The target was the flagellar FliJ protein from Phycisphaerae, possibly a single domain of it.

Target sequence: MARFRFELQAVLDLRERVERDRQIVVAELEAQRVALEDVIRQCQESLVQERATLRAMLEGSDLRAARQQYAVAGRLTSRAQRAVLELAGVHKRLEAARAALLEASRQRKAVELLRERRYEEWKHAQDKAEAAALDELAVMRAGVEVGFGPAGGEAA

Starting minibinder sequence: MSIRMLIVRFIVLMALEKGMDIEEAKELARQYFKEYFDYSDEEIEEILEEFEKNGGFEELEKLR

Computed backbone of the complex, before any changes:
Amino acid sequence: MARFRFELQAVLDLRERVERDRQIVVAELEAQRVALEDVIRQCQESLVQERATLRAMLEGSDLRAARQQYAVAGRLTSRAQRAVLELAGVHKRLEAARAALLEASRQRKAVELLRERRYEEWKHAQDKAEAAALDELAVMRAGVEVGFGPAGGEAA
Amino acid sequence: MSIRMLIVRFIVLMALEKGMDIEEAKELARQYFKEYFDYSDEEIEEILEEFEKNGGFEELEKLR
């Protein structure tokens, strides 16, 4: 029983591994993006709460507490600003990593298409050979049923 | 909330903390997206229009 063998399978295996490595890099950068988004979101929610707290302190004329609240808001703003700038950097690295993944995928697909073509060629040859073998067996079976045996035919 | 809306929201909050009005906050956002994210002017205006349509500037005006 013949099996299909692809002469460039090692190349395909390598390109599949490279593609997977690029997928991992993209996933790591996407995790960084999500973490930075969470930091920005948390800082913004805290800033909204700090402004409400500041408003209450000013309405109550607690100016010492208000001054301390301004300092907290300043720190939250600085933290969020750093996270936004970091996110811009991650965004650029994601763009490059996704382009590298796309290229690796194209290179893997090119070899896969060749394997598909070689498989179709091999499959066609196998089907043709199988049909010929089945036709030969049917002829032999018909000869046995009508009294044509290999021993009878060959003894002539 | 999309990341672009999150960034606009932060920039407007930062601008309001520094005493800027909404139009000054919009200009700061335009500068941020252009300089750090390389967005086109068309993309930036779409982002600001979406934020306004969602009531984002009105919400943050209440916090001044």
């Amino acid at each position: 029983m013949a099996r299909f063998r692809f002469e460039l399978q090692a190349v395909l295996d390598l390109r599949e591994r490279v593609e997977r490595d690029r997928q991992i890099v993209v996933a790591e950068l996407e995790a960084q993006r999500v973490a930075l988004e969470d930091v920005i979101r948390q800082c913004q929610e805290s800033l909204v709460q700090e402004r409400a707290t500041l408003r209450a302190m000013l309405e109550g004329s607690d100016l010492r507490a208000a001054r301390q609240q301004y300092a907290v808001a300043g720190r939250l703003t600085s933290r969020a600003q750093r996270a936004v700038l970091e996110l811009a950097g991650v965004h650029k690295r994601l763009e490059a990593a996704r382009a590298a993944l796309l290229e690796a995928s194209r290179q893997r697909k090119a070899v896969e298409l060749l394997r598909e073509r070689r498989y179709e060629e091999w499959k066609h040859a196998q089907d043709k050979a199988e049909a010929a073998a089945l036709d030969e067996l049917a002829v032999m079976r018909a000869g046995v049923e009508v009294g044509f045996g290999p021993a009878g035919g060959e003894a002539a | 909330m999309s990341i672009r809306m999150l960034i606009v929201r932060f920039i407007v909050l930062m601008a309001l903390e520094k005493g800027m009005d909404i139009e000054e906050a919009k200009e700061l956002a335009r500068q941020y997206f252009k300089e750090y994210f390389d967005y086109s002017d068309e993309e930036i205006e779409e982002i600001l229009e979406e934020f306004e349509k969602n009531g984002g500037f009105e919400e943050l005006e209440k916090l001044r």

All structures and binding effects described here were computed, and confirming them would take experiments.

## Trial 1

The F10->K, R64->M variant was predicted to bind far less strongly than the starting design, which remained the current lead. Binder F10, on helix 1, had rested against target Q44, T77, A80, Q81 and V84, whereas the terminal R64 only grazed target R51. The variant could not be placed reliably. Putting a charge into a largely nonpolar contact was the likelier cause, although the substitutions were not separated.

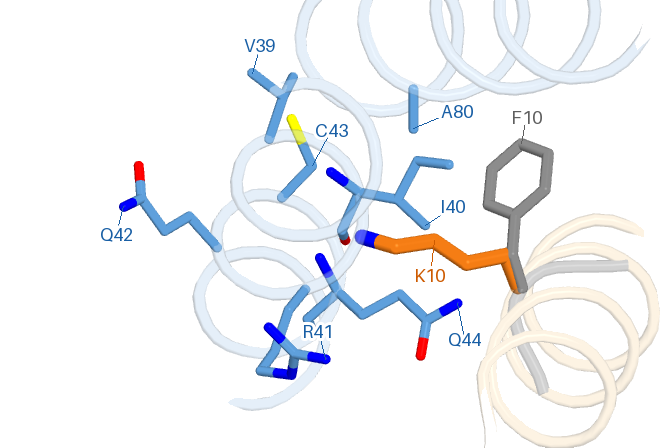
F10->K, with the variant overlaid on the earlier pose near target I40, Q44 and A80 (old side chain gray, new orange, target residues blue). Dashes in these pictures mark polar contacts in a single prediction; a bond that most other predictions lack is treated as absent in the text.

## Trial 2

For E17->Q, the computed verdict was a gain, and the variant became the current lead. Both side chains hydrogen-bonded from binder helix 1 to target T77, so the contacts did not explain the difference. A neutral amide may have been cheaper to withdraw from water than a carboxylate.

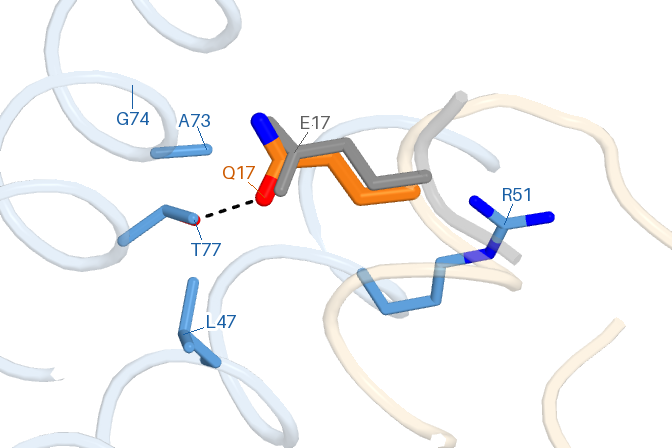
E17->Q beside target A73, G74 and T77.

## Trial 3

Against the current lead, D38->G was computed to be strongly negative for binding and was discarded. Binder D38, in the loop after helix 2, had formed a salt bridge with target K92, while glycine made no lasting contact. Loss of the charge pair, perhaps together with a looser loop, probably accounted for the drop.

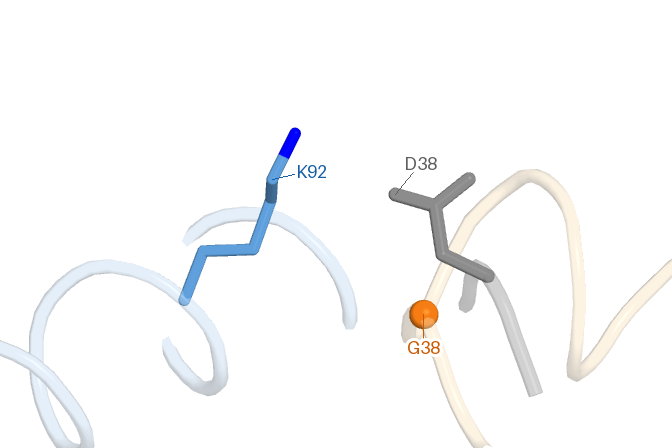
D38->G beside target K92.

## Trial 4

The I7->V variant was predicted to bind more strongly and was carried forward. On binder helix 1, isoleucine had packed against target L87, whereas valine only brushed target Q44, V84 and L87. These lighter contacts offered no clear explanation, though the shorter side chain may have let the helix settle more comfortably.

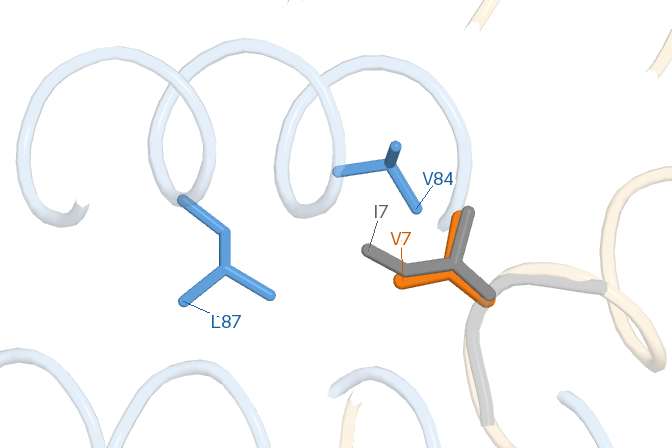
I7->V near target V84 and L87.

## Trial 5

R9->V was assessed as a large predicted loss and was not kept. Binder R9, on helix 1, had both lain against target Q44 and hydrogen-bonded to it, and without it no dependable binding mode emerged. Valine is short, cannot hydrogen-bond through its side chain and favors helices less, any of which could have contributed.

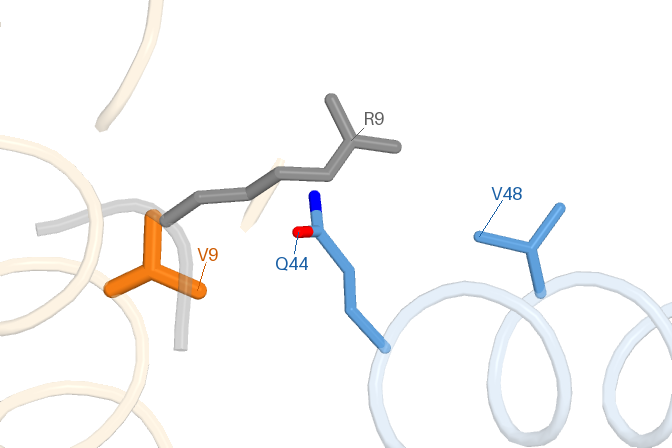
R9->V near target Q44 and V48.

## Trial 6

With F37->I, the computed outcome was strongly negative for binding, and the current lead stood. The ring of binder F37, on helix 2, had covered target V84, A88 and H91. The variant's placement was uncertain, suggesting that a smaller, branched side chain was a poor replacement for that flat surface.

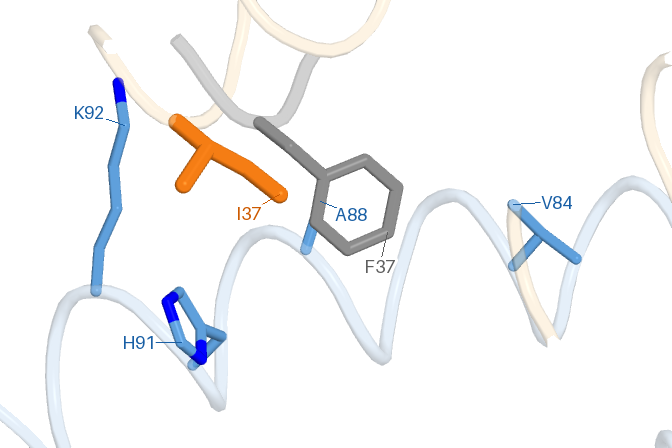
F37->I near target V84, A88, H91 and K92.

## Trial 7

The F10->L, L16->Q, L60->F variant was predicted to bind less strongly and was set aside. Binder L10 retained target Q44, A80 and V84 and reached I40 and C43, but gave up L47, T77 and Q81. Binder Q16 made closer contact with target R51, including a backbone hydrogen bond, while position 60, on helix 4, stayed off the target.

Elsewhere, binder M14 gained target A80, but the hydrogen bond from binder R9 to target Q44 and the packing of binder L63 on target V48 disappeared. Removing the ring at position 10 was a plausible but unisolated cause.

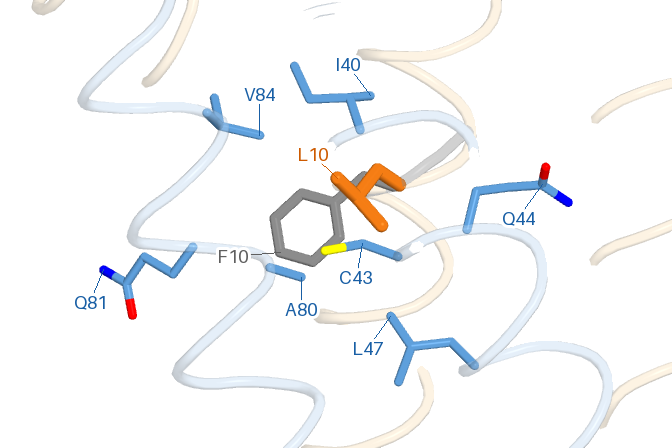
F10->L among target I40, C43, Q44, A80 and V84.

## Trial 8

The verdict on L13->Y was a predicted loss, so binder L13 was retained. Leucine had fitted against target Q44 and V48 from helix 1, whereas tyrosine lay on target L47. Binder Y32 lost its hydrogen bond to target Q81, and binder F37 moved from target V84 to L87. The bulkier ring appeared to shift the interface, and new contacts with target R51 and H91 did not compensate.

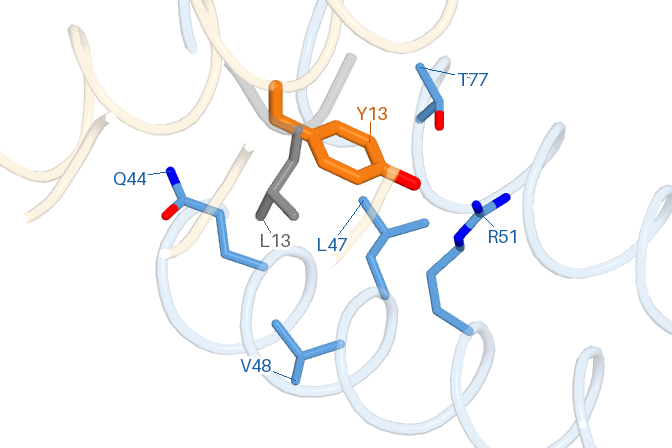
L13->Y near target Q44, L47 and V48.

## Trial 9

Together, F10->L, F37->I and L63->F were computed to be negative for binding and were dropped. Binder L10 again traded target L47, T77 and Q81 for I40 and C43, and binder I37 kept target A88 and H91 but not V84. On helix 4, binder F63 held target V48 and R51 but lost a backbone hydrogen bond to R55.

Binder L6 also lost its contacts with target E37, I40 and Q44, despite gains at binder L13, M14 and Y32. The decline was milder than with F37->I alone, so the effects were apparently not additive.

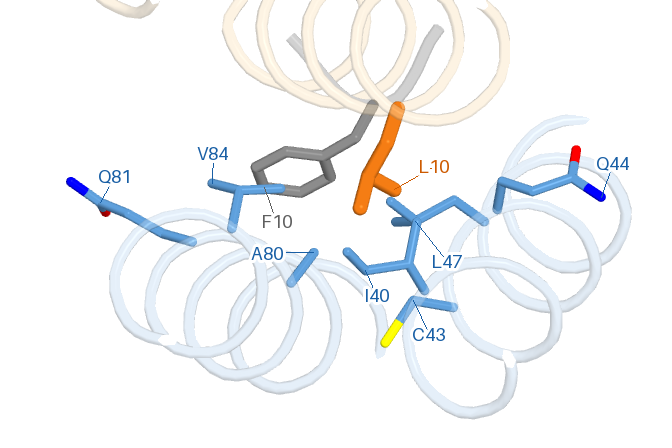
F10->L among target I40, Q44, L47, A80 and V84.

## Trial 10

The L16->D variant was predicted to bind about as strongly as the current lead and was not adopted. On binder helix 1, leucine had only skimmed target R51, whereas aspartate formed a salt bridge with it. The cost of stripping water from both charges may have cancelled their attraction.

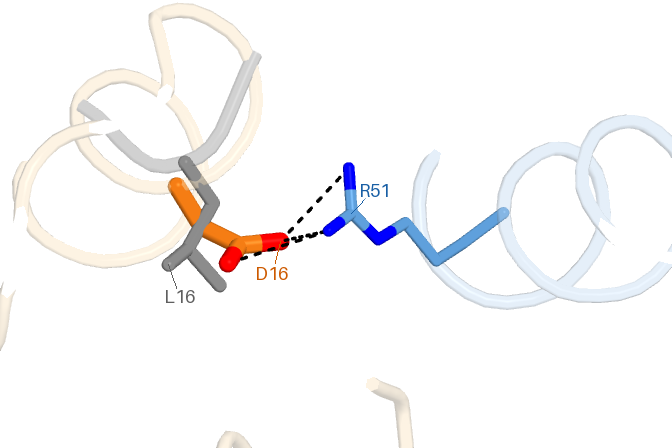
L16->D beside target R51.

## Trial 11

For I3->S, R9->M and Y32->F combined, the computed verdict was a large loss, leaving the current lead unchanged. Binder I3, at the start of helix 1, had packed against target R33, E37 and L87. Binder R9 and Y32 had hydrogen-bonded to target Q44 and Q81, respectively. Neither replacement side chain could form those bonds, but no credible pose was obtained and the loss could not be assigned to one substitution.

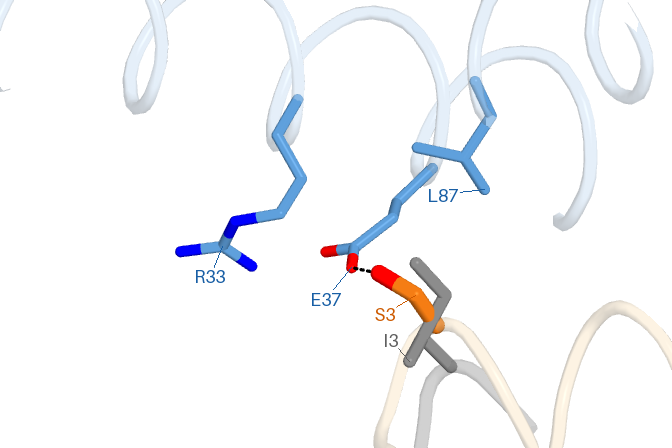
I3->S near target R33, E37 and L87.

## Trial 12

The pair L16->F and L63->I was computed to be positive for binding, and both entered the current lead. Binder F16 made no persistent target contact. Binder I63 kept its packing on target V48 and its backbone hydrogen bond to R55 but released R51, which bonded to the backbone of binder R64 instead. A better seating of the binder's C-terminus was possible, although neither substitution could be credited alone.

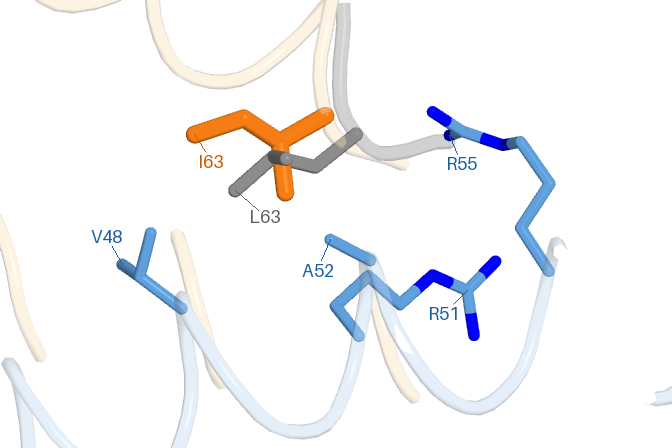
L63->I near target V48, R51 and R55.

## Trial 13

The L13->H, K62->P variant was predicted to bind far less strongly and was rejected. Binder H13 touched target L47 and V48 as well as Q44, while position 62 exchanged a marginal contact with target R55 for one with R51. Binder L60 gained a backbone hydrogen bond to target R51, but binder L6 and F10 lost target Q44, and binder F37 lost target V84. A polar ring at position 13, a proline distorting helix 4, or both could have been responsible.

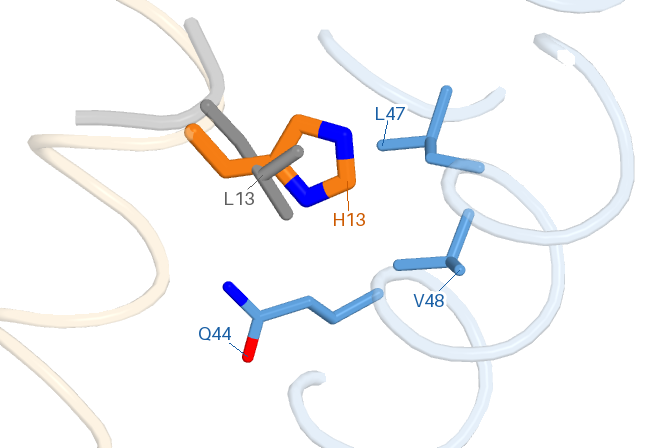
L13->H near target Q44, L47 and V48.

## Trial 14

The combination of L13->Y, Q17->E and K62->R was judged a large predicted loss and went no further. Binder L13 had packed on target Q44, binder Q17 had hydrogen-bonded to target T77, and binder K62 had been at the fringe of target R55. The variant's position could not be established. Y13 and E17 had each been the poorer choice in single comparisons, so their penalties may have compounded.

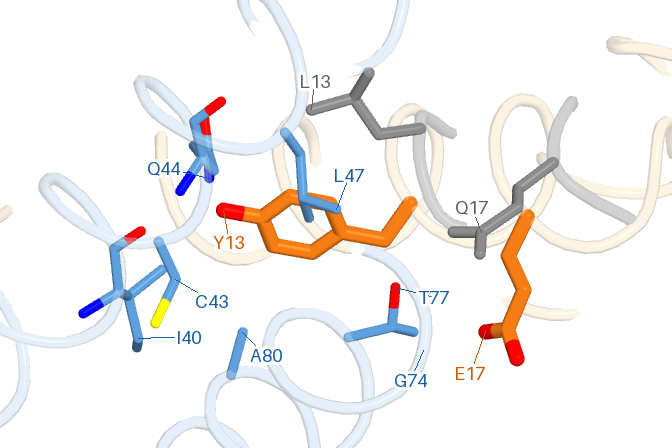
L13->Y and Q17->E, with the variant overlaid on the earlier pose near target Q44, L47, G74 and T77.

## Trial 15

Relative to the current lead, I3->S, I11->F and Y32->F were computed to be positive for binding, and all three were kept. Binder S3 replaced the isoleucine's packing with a hydrogen bond to target E37, while position 11 remained out of contact. On helix 2, binder F32 gave up the hydrogen bond to target Q81 and extended its packing from V84 to L85 and A88, a nonpolar patch suited to a plain ring.

Binder Y36 also reached target A88, and binder Q17 moved from target T77 to A73 and the backbone of Y70. Binder F10 and M14 lost target Q44 and Q81, respectively. The presence of S3 and F32 here cast suspicion on R9->M in trial 11, although the designs also differed elsewhere.

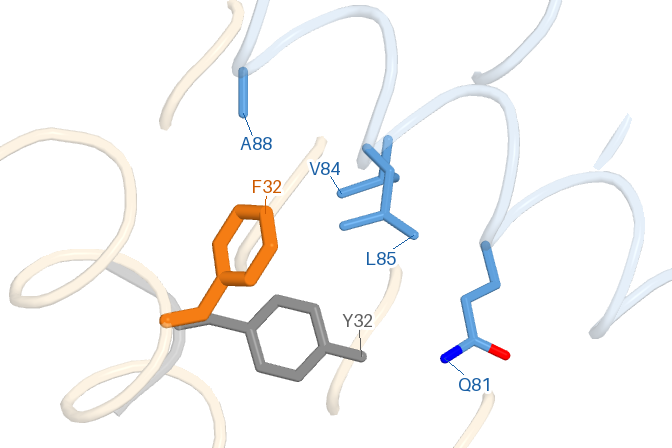
Y32->F near target Q81, V84, L85 and A88.

## Trial 16

The R9->K, M20->Q variant was expected to bind about as strongly as the current lead and was not retained. Binder R9 by then only packed against target Q44, which lysine also did, and loop position 20 had no stable contact in either form. A long, basic side chain seemed sufficient at position 9.

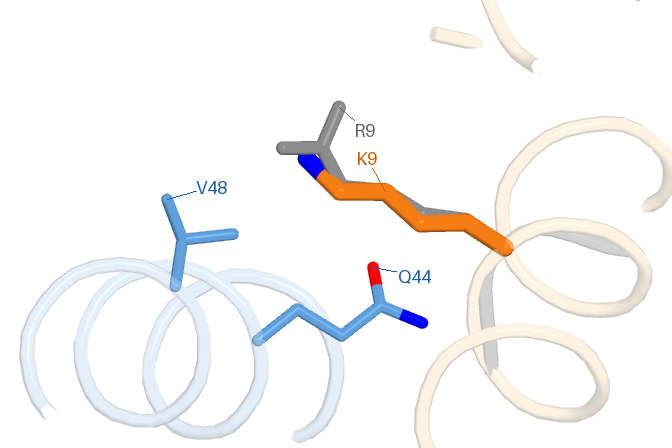
R9->K near target Q44 and V48.

## Trial 17

For R64->Q, the predicted verdict was neutral, and the current lead stayed. Both residues made only glancing contact with target R51 and R55, suggesting that the binder's terminal side chain contributed little.

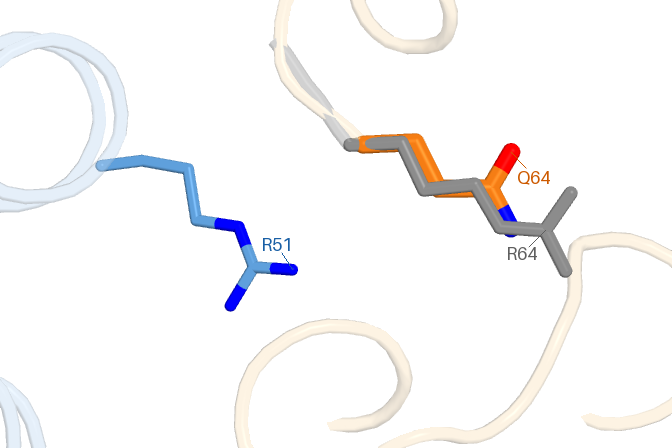
R64->Q beside target R51.

## Trial 18

With M14->K, the computed outcome was essentially flat for binding, and methionine was kept. Lysine preserved the packing of binder helix 1 against target T77 and added a hydrogen bond to Q81. That bond may only have repaid the cost of partly burying a charge.

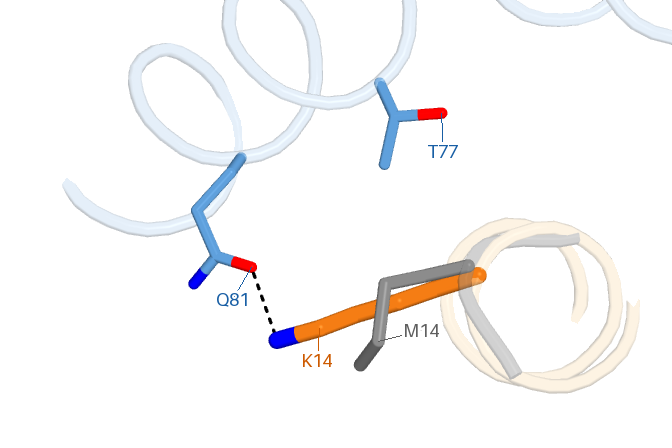
M14->K beside target T77 and Q81.

## Final design and target preferences

The best design overall came from trial 15 and carried I3->S, I7->V, I11->F, L16->F, E17->Q, Y32->F and L63->I. It had a confidently modelled interface and was predicted to bind far more strongly than the starting design.

Final sequence: MSSRMLVVRFFVLMAFQKGMDIEEAKELARQFFKEYFDYSDEEIEEILEEFEKNGGFEELEKIR

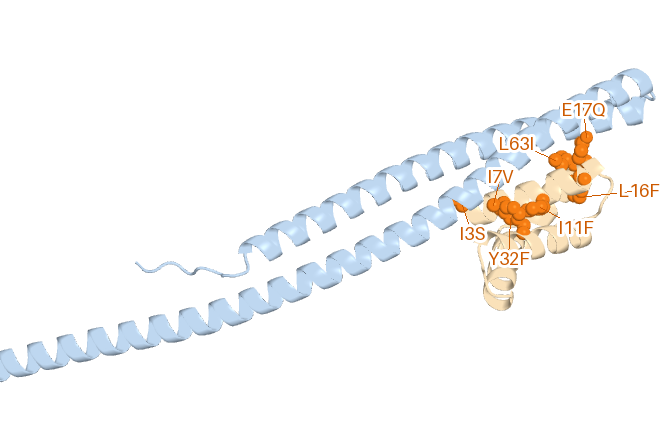
The final complex, with the target pale blue, the binder pale orange and side chains that differ from the start as orange spheres.

The predictions favored aromatic cover of the target helix running from A80 to H91. Binder F10 lay on target A80, Q81 and V84, binder F32 and Y36 on L85 and A88, and binder F37 on A88 and H91. Valine was preferred to isoleucine at binder position 7, beside target V84. Along the other target helix, aliphatic binder L6, L13 and I63 covered the stretch from E37 to R51.

Around this core, the predictions favored a long basic residue at binder position 9 against target Q44, and neutral glutamine at 17 near target Y70 and A73. They also favored aspartate over glycine at 38, although its salt bridge with target K92 was not evident in the final model. Binder S3 supplied a hydrogen bond to target E37, but was favored only as part of a combination.

The predictions argued against replacing the rings at binder positions 10 and 37, placing a ring at 13, or using an uncharged hydrophobic residue at 9, though some of this evidence came from combined substitutions. Added polar contacts from positions 14 and 16 brought no computed benefit.